# Fitting a nanobody to the terminase large subunit

A methionine on a helix, flanked in sequence by acidic residues, marks this site on the terminase large subunit. The binder is a nanobody, numbered sequentially along its chain like the target.

Target sequence: MVDDYIIEHPSYQYAKDVVDGKIISGKYIFKECQKFLNELENEDSEYFLDIETLEMIDGLTRLINMPDGVRKGQSAYDSLGGFQWYFIVNVLCWKHKSNPEKRKYEKSIMLIGRKNGK

Starting nanobody: QVQLQESGGGLVQAGGSLRLSCAASGRTDSIRITGWFRQAPGKEREFVAAITSRRGYTNYADSVKGRFTISRDNAKNTVYLQMNSLKPEDTAVYYCAAFVRQPKSLLKLYWGQGTQVTVSS

Folding the sequences together gives this model.
């Protein structure tokens, strides 16, 4: 059962909009969004989307002002678009059911953090 | 629907320690994140530390890593900030903040009134 916090989140809404045709995407992005939505419903998956991690990212991004950018004082949360949220959530929030302290994409987190200043 | 009360501030010499407390009341079972922020005179409010309510995931500002520790006591609905190796630059009003989950999965932010921390040379 998918938690309402996930369903109402910009990352889920982006993926849903892509699959429903509301956002035009390439074939690869469409397939990835479909996999994401299917995995959320897959009770047999090795992984789960960790809501507590998602909440921490949401909270921190709302409280951190963008140092540079189009609008001074705008939160990082408000500066991110649907695709960026989809990407962040998929990289950071999937955890192993057998060991919830272990992220699904540990190597990707390291690379993304270096490039994005995180 | 959530009230936050900070305590534990005061005057301390550089190198000293203080422990701040943030006691929550009201709809405390819906609190998802509790954090500490600080504001020095003439500066913008800045993030210090945060902790999640269930698994206790923590995050710290770079300026306090290794010196400050956030922790929680769920039985008392209280979050603590242990501040060690204090510097004059840590002088500020410290605010507790909580993100509370709403019925539509939104997080609503609540603030405490603040407690003064003054670190003398």
């Amino acid at each position: 059962m998918v938690d309402d916090y996930i369903i109402e989140h910009p990352s889920y809404q982006y993926a849903k909009d892509v699959v429903d045709g509301k956002i035009i995407s390439g074939k690869y992005i469409f397939k990835e969004c479909q996999k994401f939505l299917n995995e959320l419903e897959n009770e047999d998956s090795e992984y789960f989307l960790d809501i507590e991690t998602l909440e921490m990212i949401d909270g921190l991004t709302r409280l951190i002002n963008m140092p540079d950018g189009v609008r001074k004082g705008q939160s990082a949360y408000d500066s991110l678009g649907g695709f960026q949220w989809y990407f962040i959530v998929n990289v950071l929030c999937w955890k192993h059911k057998s060991n919830p302290e272990k992220r699904k994409y540990e190597k990707s987190i390291m690379l993304i953090g270096r490039k994005n200043g995180k | 629907q959530v009230q936050l009360q900070e305590s534990g501030g005061g005057l301390v010499q550089a190198g000293g320690s203080l422990r701040l407390s943030c006691a929550a009341s009201g709809r405390t079972d819906s609190i998802r994140i509790t954090g500490w922020f600080r504001q020095a005179p003439g500066k913008e409010r800045e993030f210090v530390a945060a902790i999640t309510s269930r698994r206790g995931y923590t995050n710290y500002a770079d300026s306090v890593k290794g010196r400050f520790t956030i922790s929680r006591d769920n039985a008392k609905n209280t979050v603590y900030l242990q501040m060690n190796s204090l510097k004059p630059e840590d002088t500020a009003v410290y605010y507790c903040a909580a993100f509370v989950r709403q019925p539509k999965s939104l997080l609503k932010l609540y603030w405490g009134q603040g407690t003064q921390v003054t670190v003398s040379s």

Every structure and outcome here is computed, and none comes from an experiment. Target residues are always identified as such; all others are the nanobody's.

Initially, CDR1 and CDR2 meet target Met56 and the nearby acids Asp50, Glu52 and Glu55. CDR3 reaches target Asp3, Tyr5 and Arg62, while the framework covers target Leu60 and Leu63. Each mutant is built from and compared with the baseline, the best design so far.

## Mutant 1

Problem: What follows from Arg55→Lys in CDR2 with Arg101→Leu and Leu106→Thr in CDR3?

Solution: The mutant is expected to be a stronger binder and becomes the baseline. Lys55 keeps the salt bridge to target Asp50 and the backbone hydrogen bond to target Glu52, but leaves target Phe48. Leu101 gives up the salt bridge to target Asp3 while staying against target Tyr5, and Thr106 grazes target Arg62.

Elsewhere, Arg54 gains a salt bridge to target Glu52, Ser105 hydrogen-bonds to target Glu8, and Leu107 leaves target Tyr5. No single mutation can take the credit.

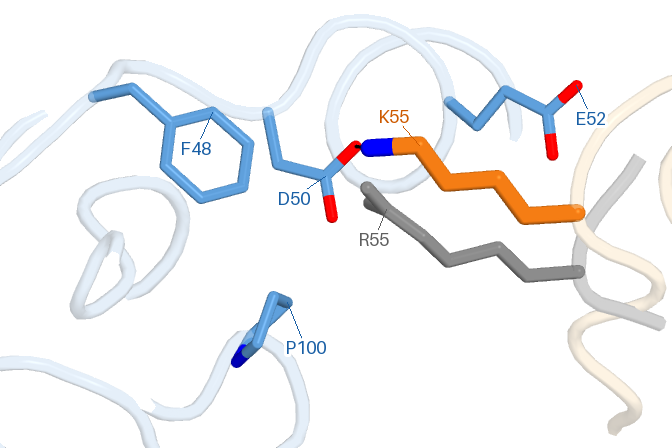
Arg55→Lys beside target Phe48, Asp50 and Glu52, with the old side chain gray, the new one orange and target residues blue. Here and below, any dashes link polar atoms that lie close in one sampled model; the text counts only contacts that most of the models share.

## Mutant 2

Problem: How does Ile33→Leu in CDR1 fare?

Solution: A stronger binder is predicted, and Leu33 is carried forward. Ile33 lay against target Glu55, whereas leucine rests on target Met56 and Gly59. Moving the branch one carbon outward probably fits this nonpolar patch better. Leu107 regains target Tyr5 and Trp111 reaches target Leu63, although Ser105 loses its hydrogen bonds to target Glu8.

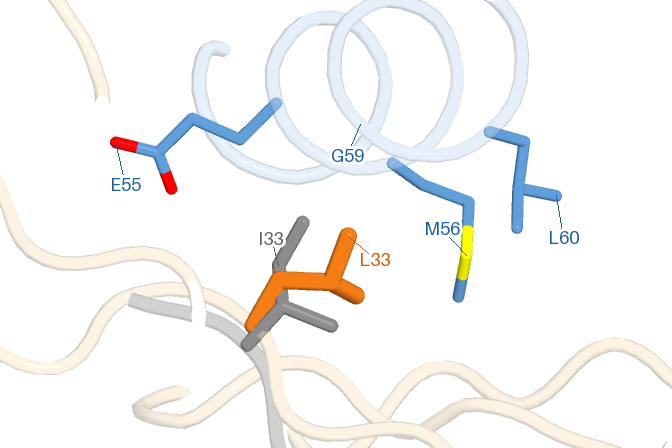
Ile33→Leu beside target Glu55, Met56 and Gly59.

## Mutant 3

Problem: What do Lys55→Pro, Leu107→Tyr and Leu109→Arg do together?

Solution: Expect a far weaker binder, with no reliable placement on the target. Proline cannot reproduce Lys55's salt bridge to target Asp50. In CDR3, tyrosine enlarges the residue touching target Tyr5, and arginine puts charge where Leu109 met target Leu63. Any of these could be responsible.

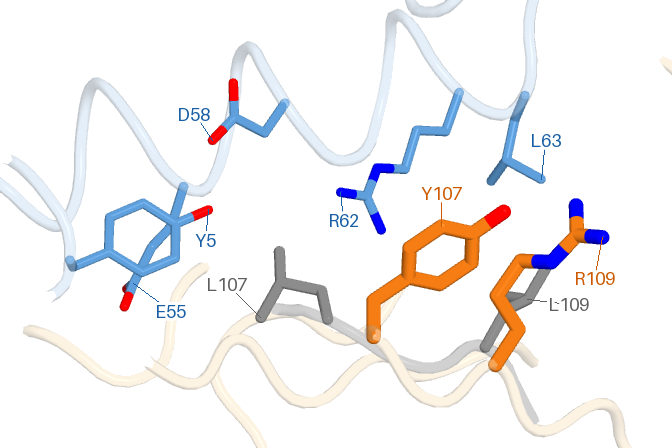
Leu107→Tyr and Leu109→Arg, laid onto the baseline's pose, near target Tyr5, Arg62 and Leu63.

## Mutant 4

Problem: What comes of Arg32→Tyr in CDR1 with Lys104→Tyr and Leu107→Tyr in CDR3?

Solution: Predicted binding is much weaker, and the arrangement of the complex is uncertain. Lys104 only brushed target Glu8, but Arg32 formed a salt bridge with target Glu55 that tyrosine cannot replace. That loss may matter, as may the added bulk near target Tyr5.

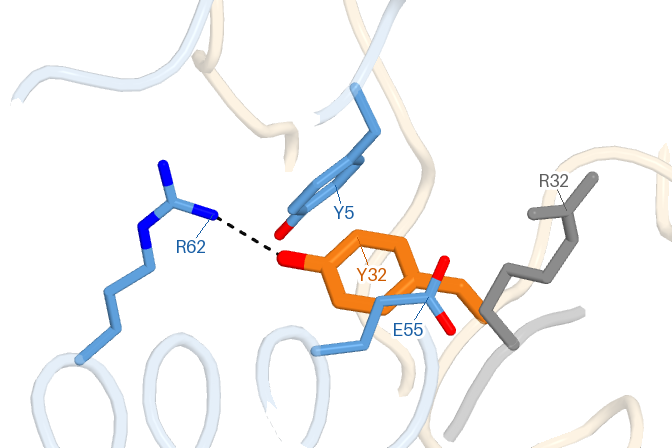
Arg32→Tyr with target Tyr5, Glu55 and Arg62.

## Mutant 5

Problem: What is the effect of Thr52→His in CDR2?

Solution: This mutation alone is expected to give a far weaker binder, without a dependable pose. Thr52 hydrogen-bonded to target Glu52 while nestling against target Met56. Histidine can also form hydrogen bonds, but its ring is probably too large for a spot that suits threonine's compact hydroxyl and methyl.

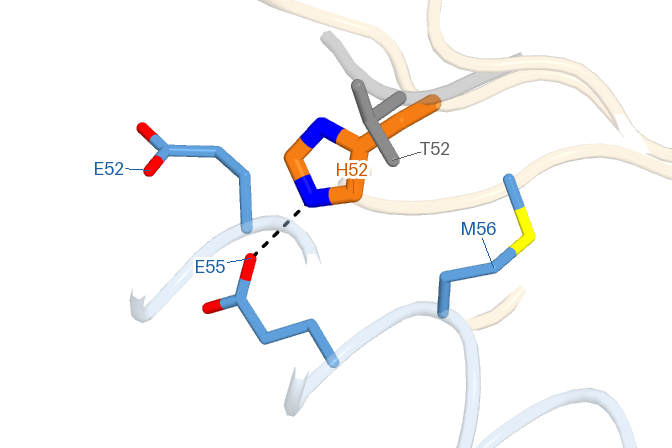
Thr52→His beside target Glu52, Glu55 and Met56.

## Mutant 6

Problem: How does CDR2 respond to Ala50→Gly and Tyr57→His?

Solution: The computed result is a much weaker binder that cannot be placed with confidence. Glycine removes the methyl that touched target Met56. Histidine is shorter than Tyr57, which hydrogen-bonded to target Asp50 and lay along target Glu52 and Thr53. Both changes plausibly leave gaps.

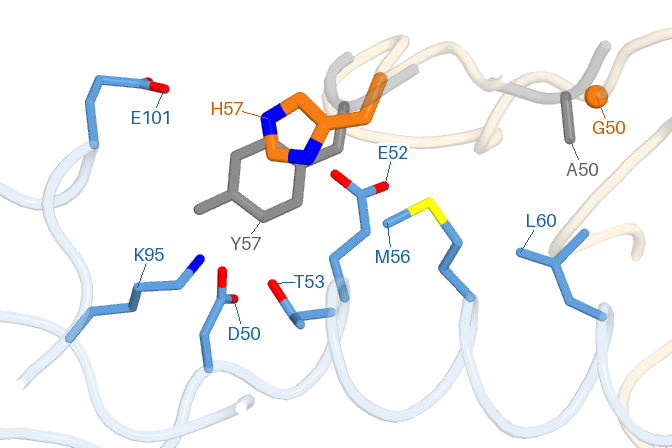
Tyr57→His and Ala50→Gly near target Asp50, Glu52, Thr53 and Met56.

## Mutant 7

Problem: What happens with Ser53→Asn in CDR2 plus Phe99→Ser and Leu107→Tyr in CDR3?

Solution: The mutant is expected to be a weaker binder. Phe99 covered target Gly59, Arg62 and Leu63, whereas serine only skims the glycine. Tyr107 hydrogen-bonds to target Tyr5 but loses the backbone hydrogen bond to target Arg62. Asn53, like serine, hardly meets target Glu52. New contacts from Leu33, Ala97 and Leu109 apparently fail to compensate, and the missing phenyl ring is a plausible cause.

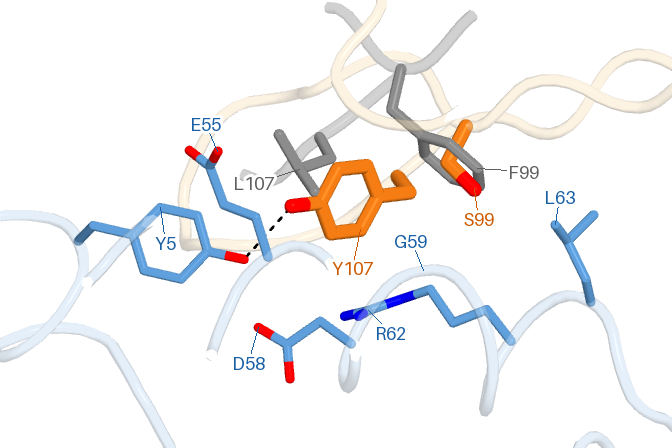
Leu107→Tyr and Phe99→Ser near target Tyr5, Gly59, Arg62 and Leu63.

## Mutant 8

Problem: Where do Arg32→Leu, Phe99→Trp and Lys104→Leu lead?

Solution: They give a far weaker predicted binder, with no trustworthy pose. Leu32 cannot form the salt bridge to target Glu55, and tryptophan may crowd the helix at target Gly59. Positive charge also disappears near target Glu8. These effects cannot be separated.

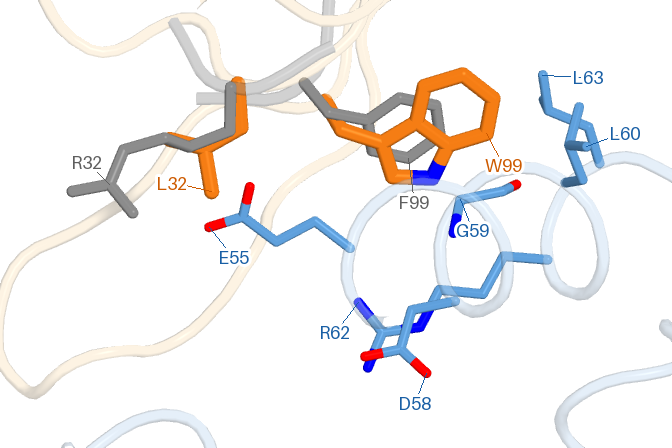
Phe99→Trp and Arg32→Leu near target Glu55, Gly59, Arg62 and Leu63.

## Mutant 9

Problem: What does Leu33→Tyr do in CDR1?

Solution: A much weaker binder is expected. Tyr33 hydrogen-bonds to the target backbone at Glu55, Met56 and Gly59, which looks attractive. However, Thr52 loses target Met56, Asn59 loses target Leu60, and Phe99 loses target Arg62. The larger ring seems to make its own contacts at its neighbours' expense.

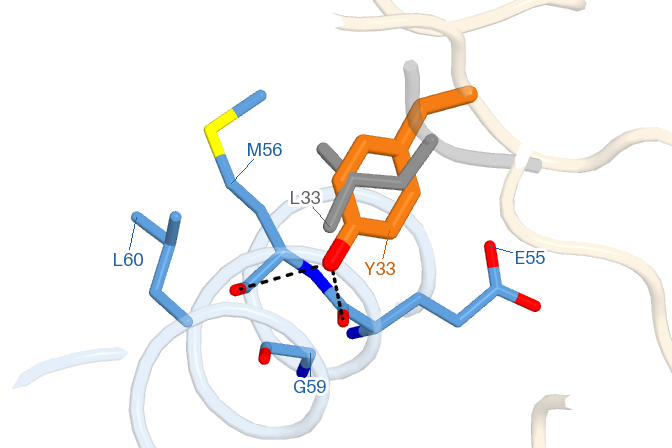
Leu33→Tyr beside target Glu55, Met56, Gly59 and Leu60.

## Mutant 10

Problem: How do Gly56→Ala in CDR2 and Leu101→Phe in CDR3 affect the design?

Solution: Predicted binding is essentially unchanged, so the baseline stays. Position 56 remains marginal to target Glu52. Phe101 keeps target Tyr5 and extends to target Glu55 and Gly59, while Lys104 and Ser105 gain hydrogen bonds. Against that, Leu33 leaves target Gly59, Phe99 leaves target Arg62, and Arg54 loses a salt bridge to target Glu55. Gains and losses appear to cancel.

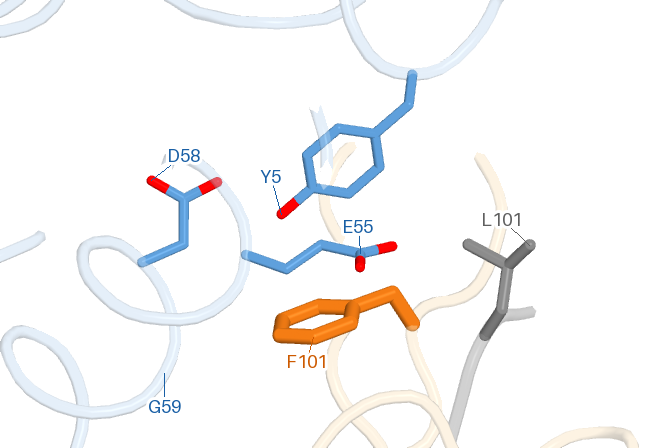
Leu101→Phe near target Tyr5, Glu55 and Gly59.

## Mutant 11

Problem: What results from Leu33→Tyr with Leu107→Ala and Leu109→Tyr?

Solution: This combination is expected to bind far more weakly. Ala107 loses target Tyr5 and the backbone hydrogen bond to target Arg62. Tyr109 keeps target Leu63 and hydrogen-bonds to the backbone of target Gly59, but Phe99 loses target Leu63. With Tyr33 against the helix, Asn59 again leaves target Leu60. Since Tyr33 is costly alone, the CDR3 mutations are hard to judge.

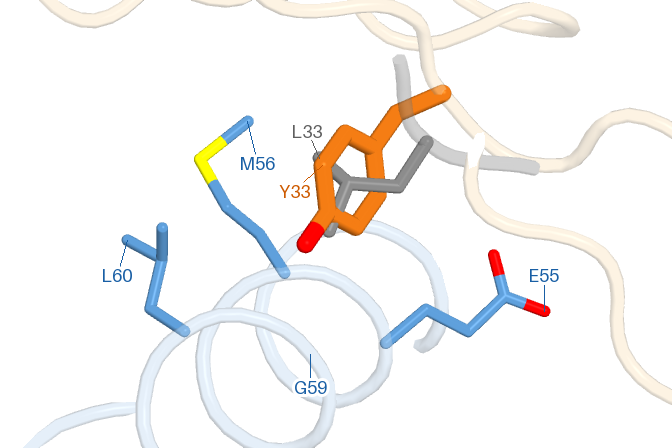
Leu33→Tyr with target Glu55, Met56, Gly59 and Leu60.

## Mutant 12

Problem: What about Ser53→Phe, Tyr57→Ser and Leu107→Phe?

Solution: The prediction is a far weaker binder whose position is unresolved. Ser57 keeps a hydroxyl but probably cannot reach target Asp50 or cover target Thr53 as tyrosine did. The new phenylalanines add bulk near target Glu52 and Tyr5, which may also contribute.

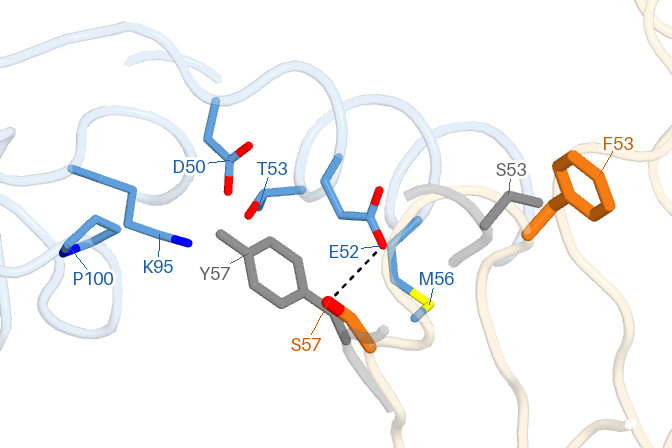
Tyr57→Ser and Ser53→Phe near target Asp50, Glu52 and Thr53.

## Mutant 13

Problem: How does the pair Arg32→Glu and Phe99→Ile fare?

Solution: Much weaker binding is expected, and no convincing complex emerges. Glu32 turns the attraction to target Glu55 into likely repulsion. Isoleucine stays nonpolar but lacks the flat ring that spanned target Gly59, Arg62 and Leu63. Either could account for the decline.

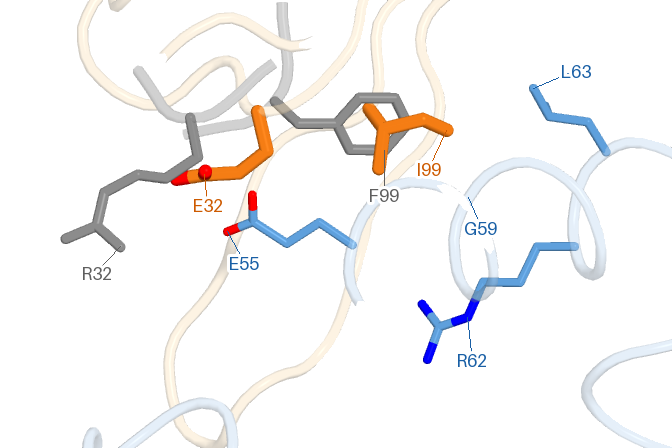
Phe99→Ile and Arg32→Glu near target Glu55, Gly59, Arg62 and Leu63.

## Mutant 14

Problem: What does Leu107→Ile in CDR3 change?

Solution: It makes for a weaker predicted binder. Ile107 touches target Tyr5 and Arg62, but the backbone hydrogen bond to that arginine is gone. Branching next to the main chain may shift the loop enough to break it.

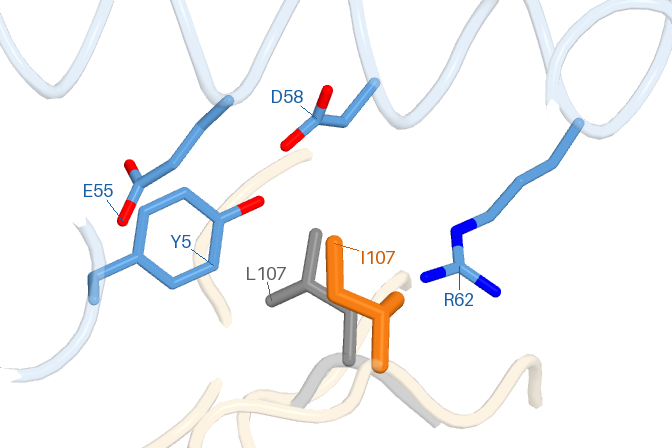
Leu107→Ile beside target Tyr5 and Arg62.

## Mutant 15

Problem: What if Lys55→Arg accompanies Leu107→Ile?

Solution: The pair is expected to be a far weaker binder. Arg55 reproduces lysine's contacts with target Asp50 and Glu52. Ile107 retains only target Tyr5, and Ser105 leaves target Glu8. The drop exceeds that from Ile107 alone, suggesting that lysine suits position 55 better, although the contacts there do not show why.

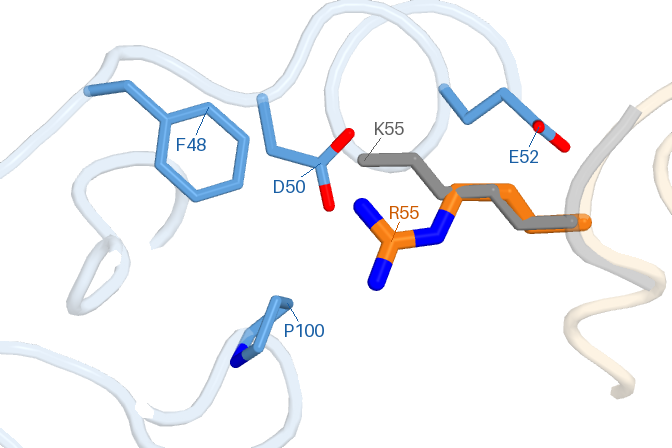
Lys55→Arg near target Phe48, Asp50 and Glu52.

## Mutant 16

Problem: What follows from Ser53→Tyr, Tyr57→Phe and Lys104→Leu?

Solution: Expected binding is far weaker, with the pose left in doubt. Phe57 keeps the ring but lacks the hydroxyl that can bond to target Asp50. Tyr53 adds bulk near target Glu52, and Leu104 removes charge near target Glu8, so the hydroxyl's role is not isolated.

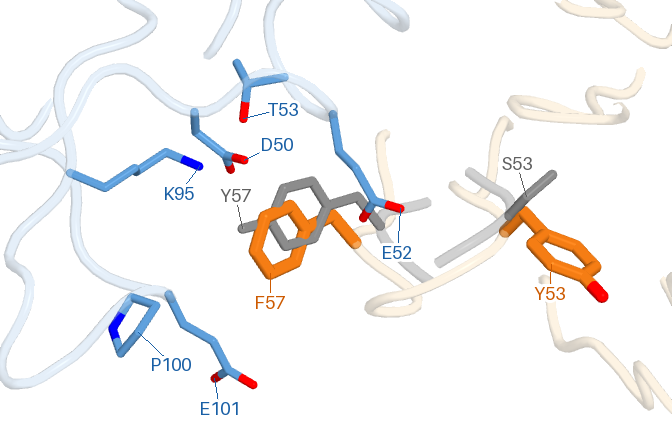
Tyr57→Phe and Ser53→Tyr near target Asp50, Glu52 and Thr53.

## Mutant 17

Problem: How do Arg32→Tyr, Ile51→Val and Asn59→Pro work together?

Solution: A much weaker binder is predicted, and it finds no reliable position. Tyr32 forfeits the salt bridge to target Glu55. Ile51 scarcely reached target Met56, but Asn59 lay against both target Met56 and Leu60, and proline may distort that part of CDR2.

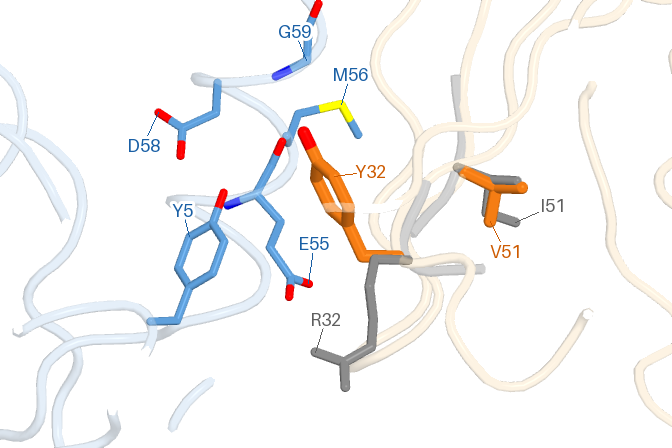
Arg32→Tyr and Ile51→Val, laid onto the baseline's pose, near target Glu55 and Met56.

## Mutant 18

Problem: What do Ser53→Gly in CDR2 and Pro103→Asn in CDR3 bring?

Solution: The mutant is expected to be a stronger binder, and both mutations are kept. Position 53 still only brushes target Glu52, and position 103 makes no lasting contact. Lys104 gains a main-chain hydrogen bond with the backbone of target Tyr5, while Ser105 leaves that tyrosine and Arg54 loses its salt bridge to target Glu55. Freer backbones may let the loops settle better, but neither mutation is tested alone.

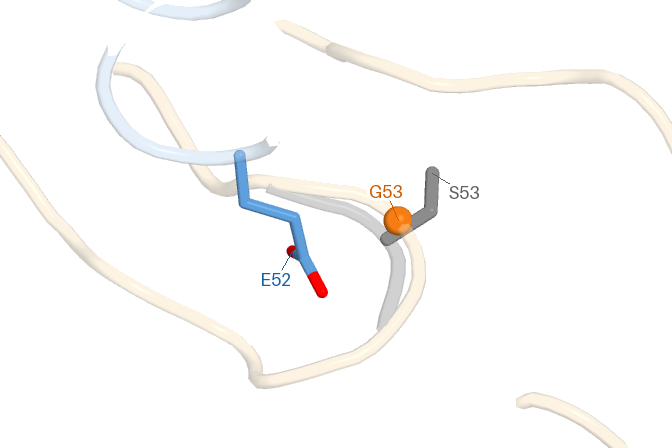
Ser53→Gly beside target Glu52.

## What the target wants

The best design is mutant 18, which carries Ile33→Leu, Ser53→Gly, Arg55→Lys, Arg101→Leu, Pro103→Asn and Leu106→Thr. It is expected to be a far stronger binder than the starting nanobody, with moderate confidence in its modelled interface.

Final nanobody: QVQLQESGGGLVQAGGSLRLSCAASGRTDSIRLTGWFRQAPGKEREFVAAITGRKGYTNYADSVKGRFTISRDNAKNTVYLQMNSLKPEDTAVYYCAAFVLQNKSTLKLYWGQGTQVTVSS

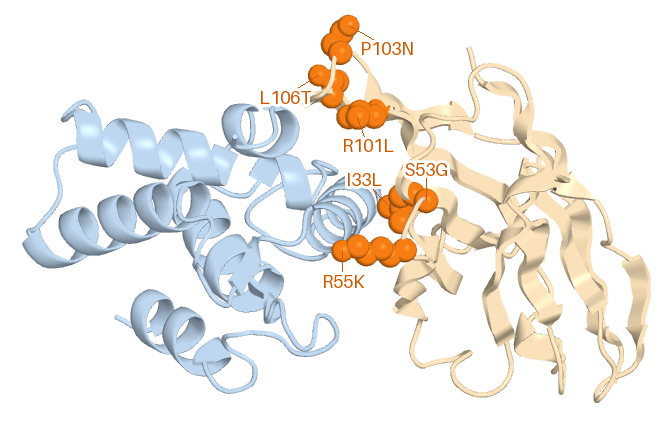
The final complex, with the target pale blue, the nanobody pale orange and side chains that differ from the start as orange spheres.

The predictions favor a close nonpolar fit along the target helix. Leu33 suits target Met56 and Gly59, with Ala50 and Asn59 alongside. Phe47 covers target Leu60, while Phe37, Phe99, Leu109 and Trp111 surround target Leu63. At target Tyr5, they favor Leu107, whose backbone also bonds to target Arg62, and a nonpolar residue at 101.

For the target's acids, they favor positive charges and hydroxyls: Arg32 for target Glu55, Lys55 and Tyr57 for target Asp50, and compact Thr52 for target Glu52.

The clearest things to avoid are tyrosine at 33, histidine at 52 and isoleucine at 107, each tested alone. Every mutant replacing Arg32, Tyr57 or Phe99 is also predicted to be weaker, though always with other mutations present, so the predictions more tentatively favor keeping all three.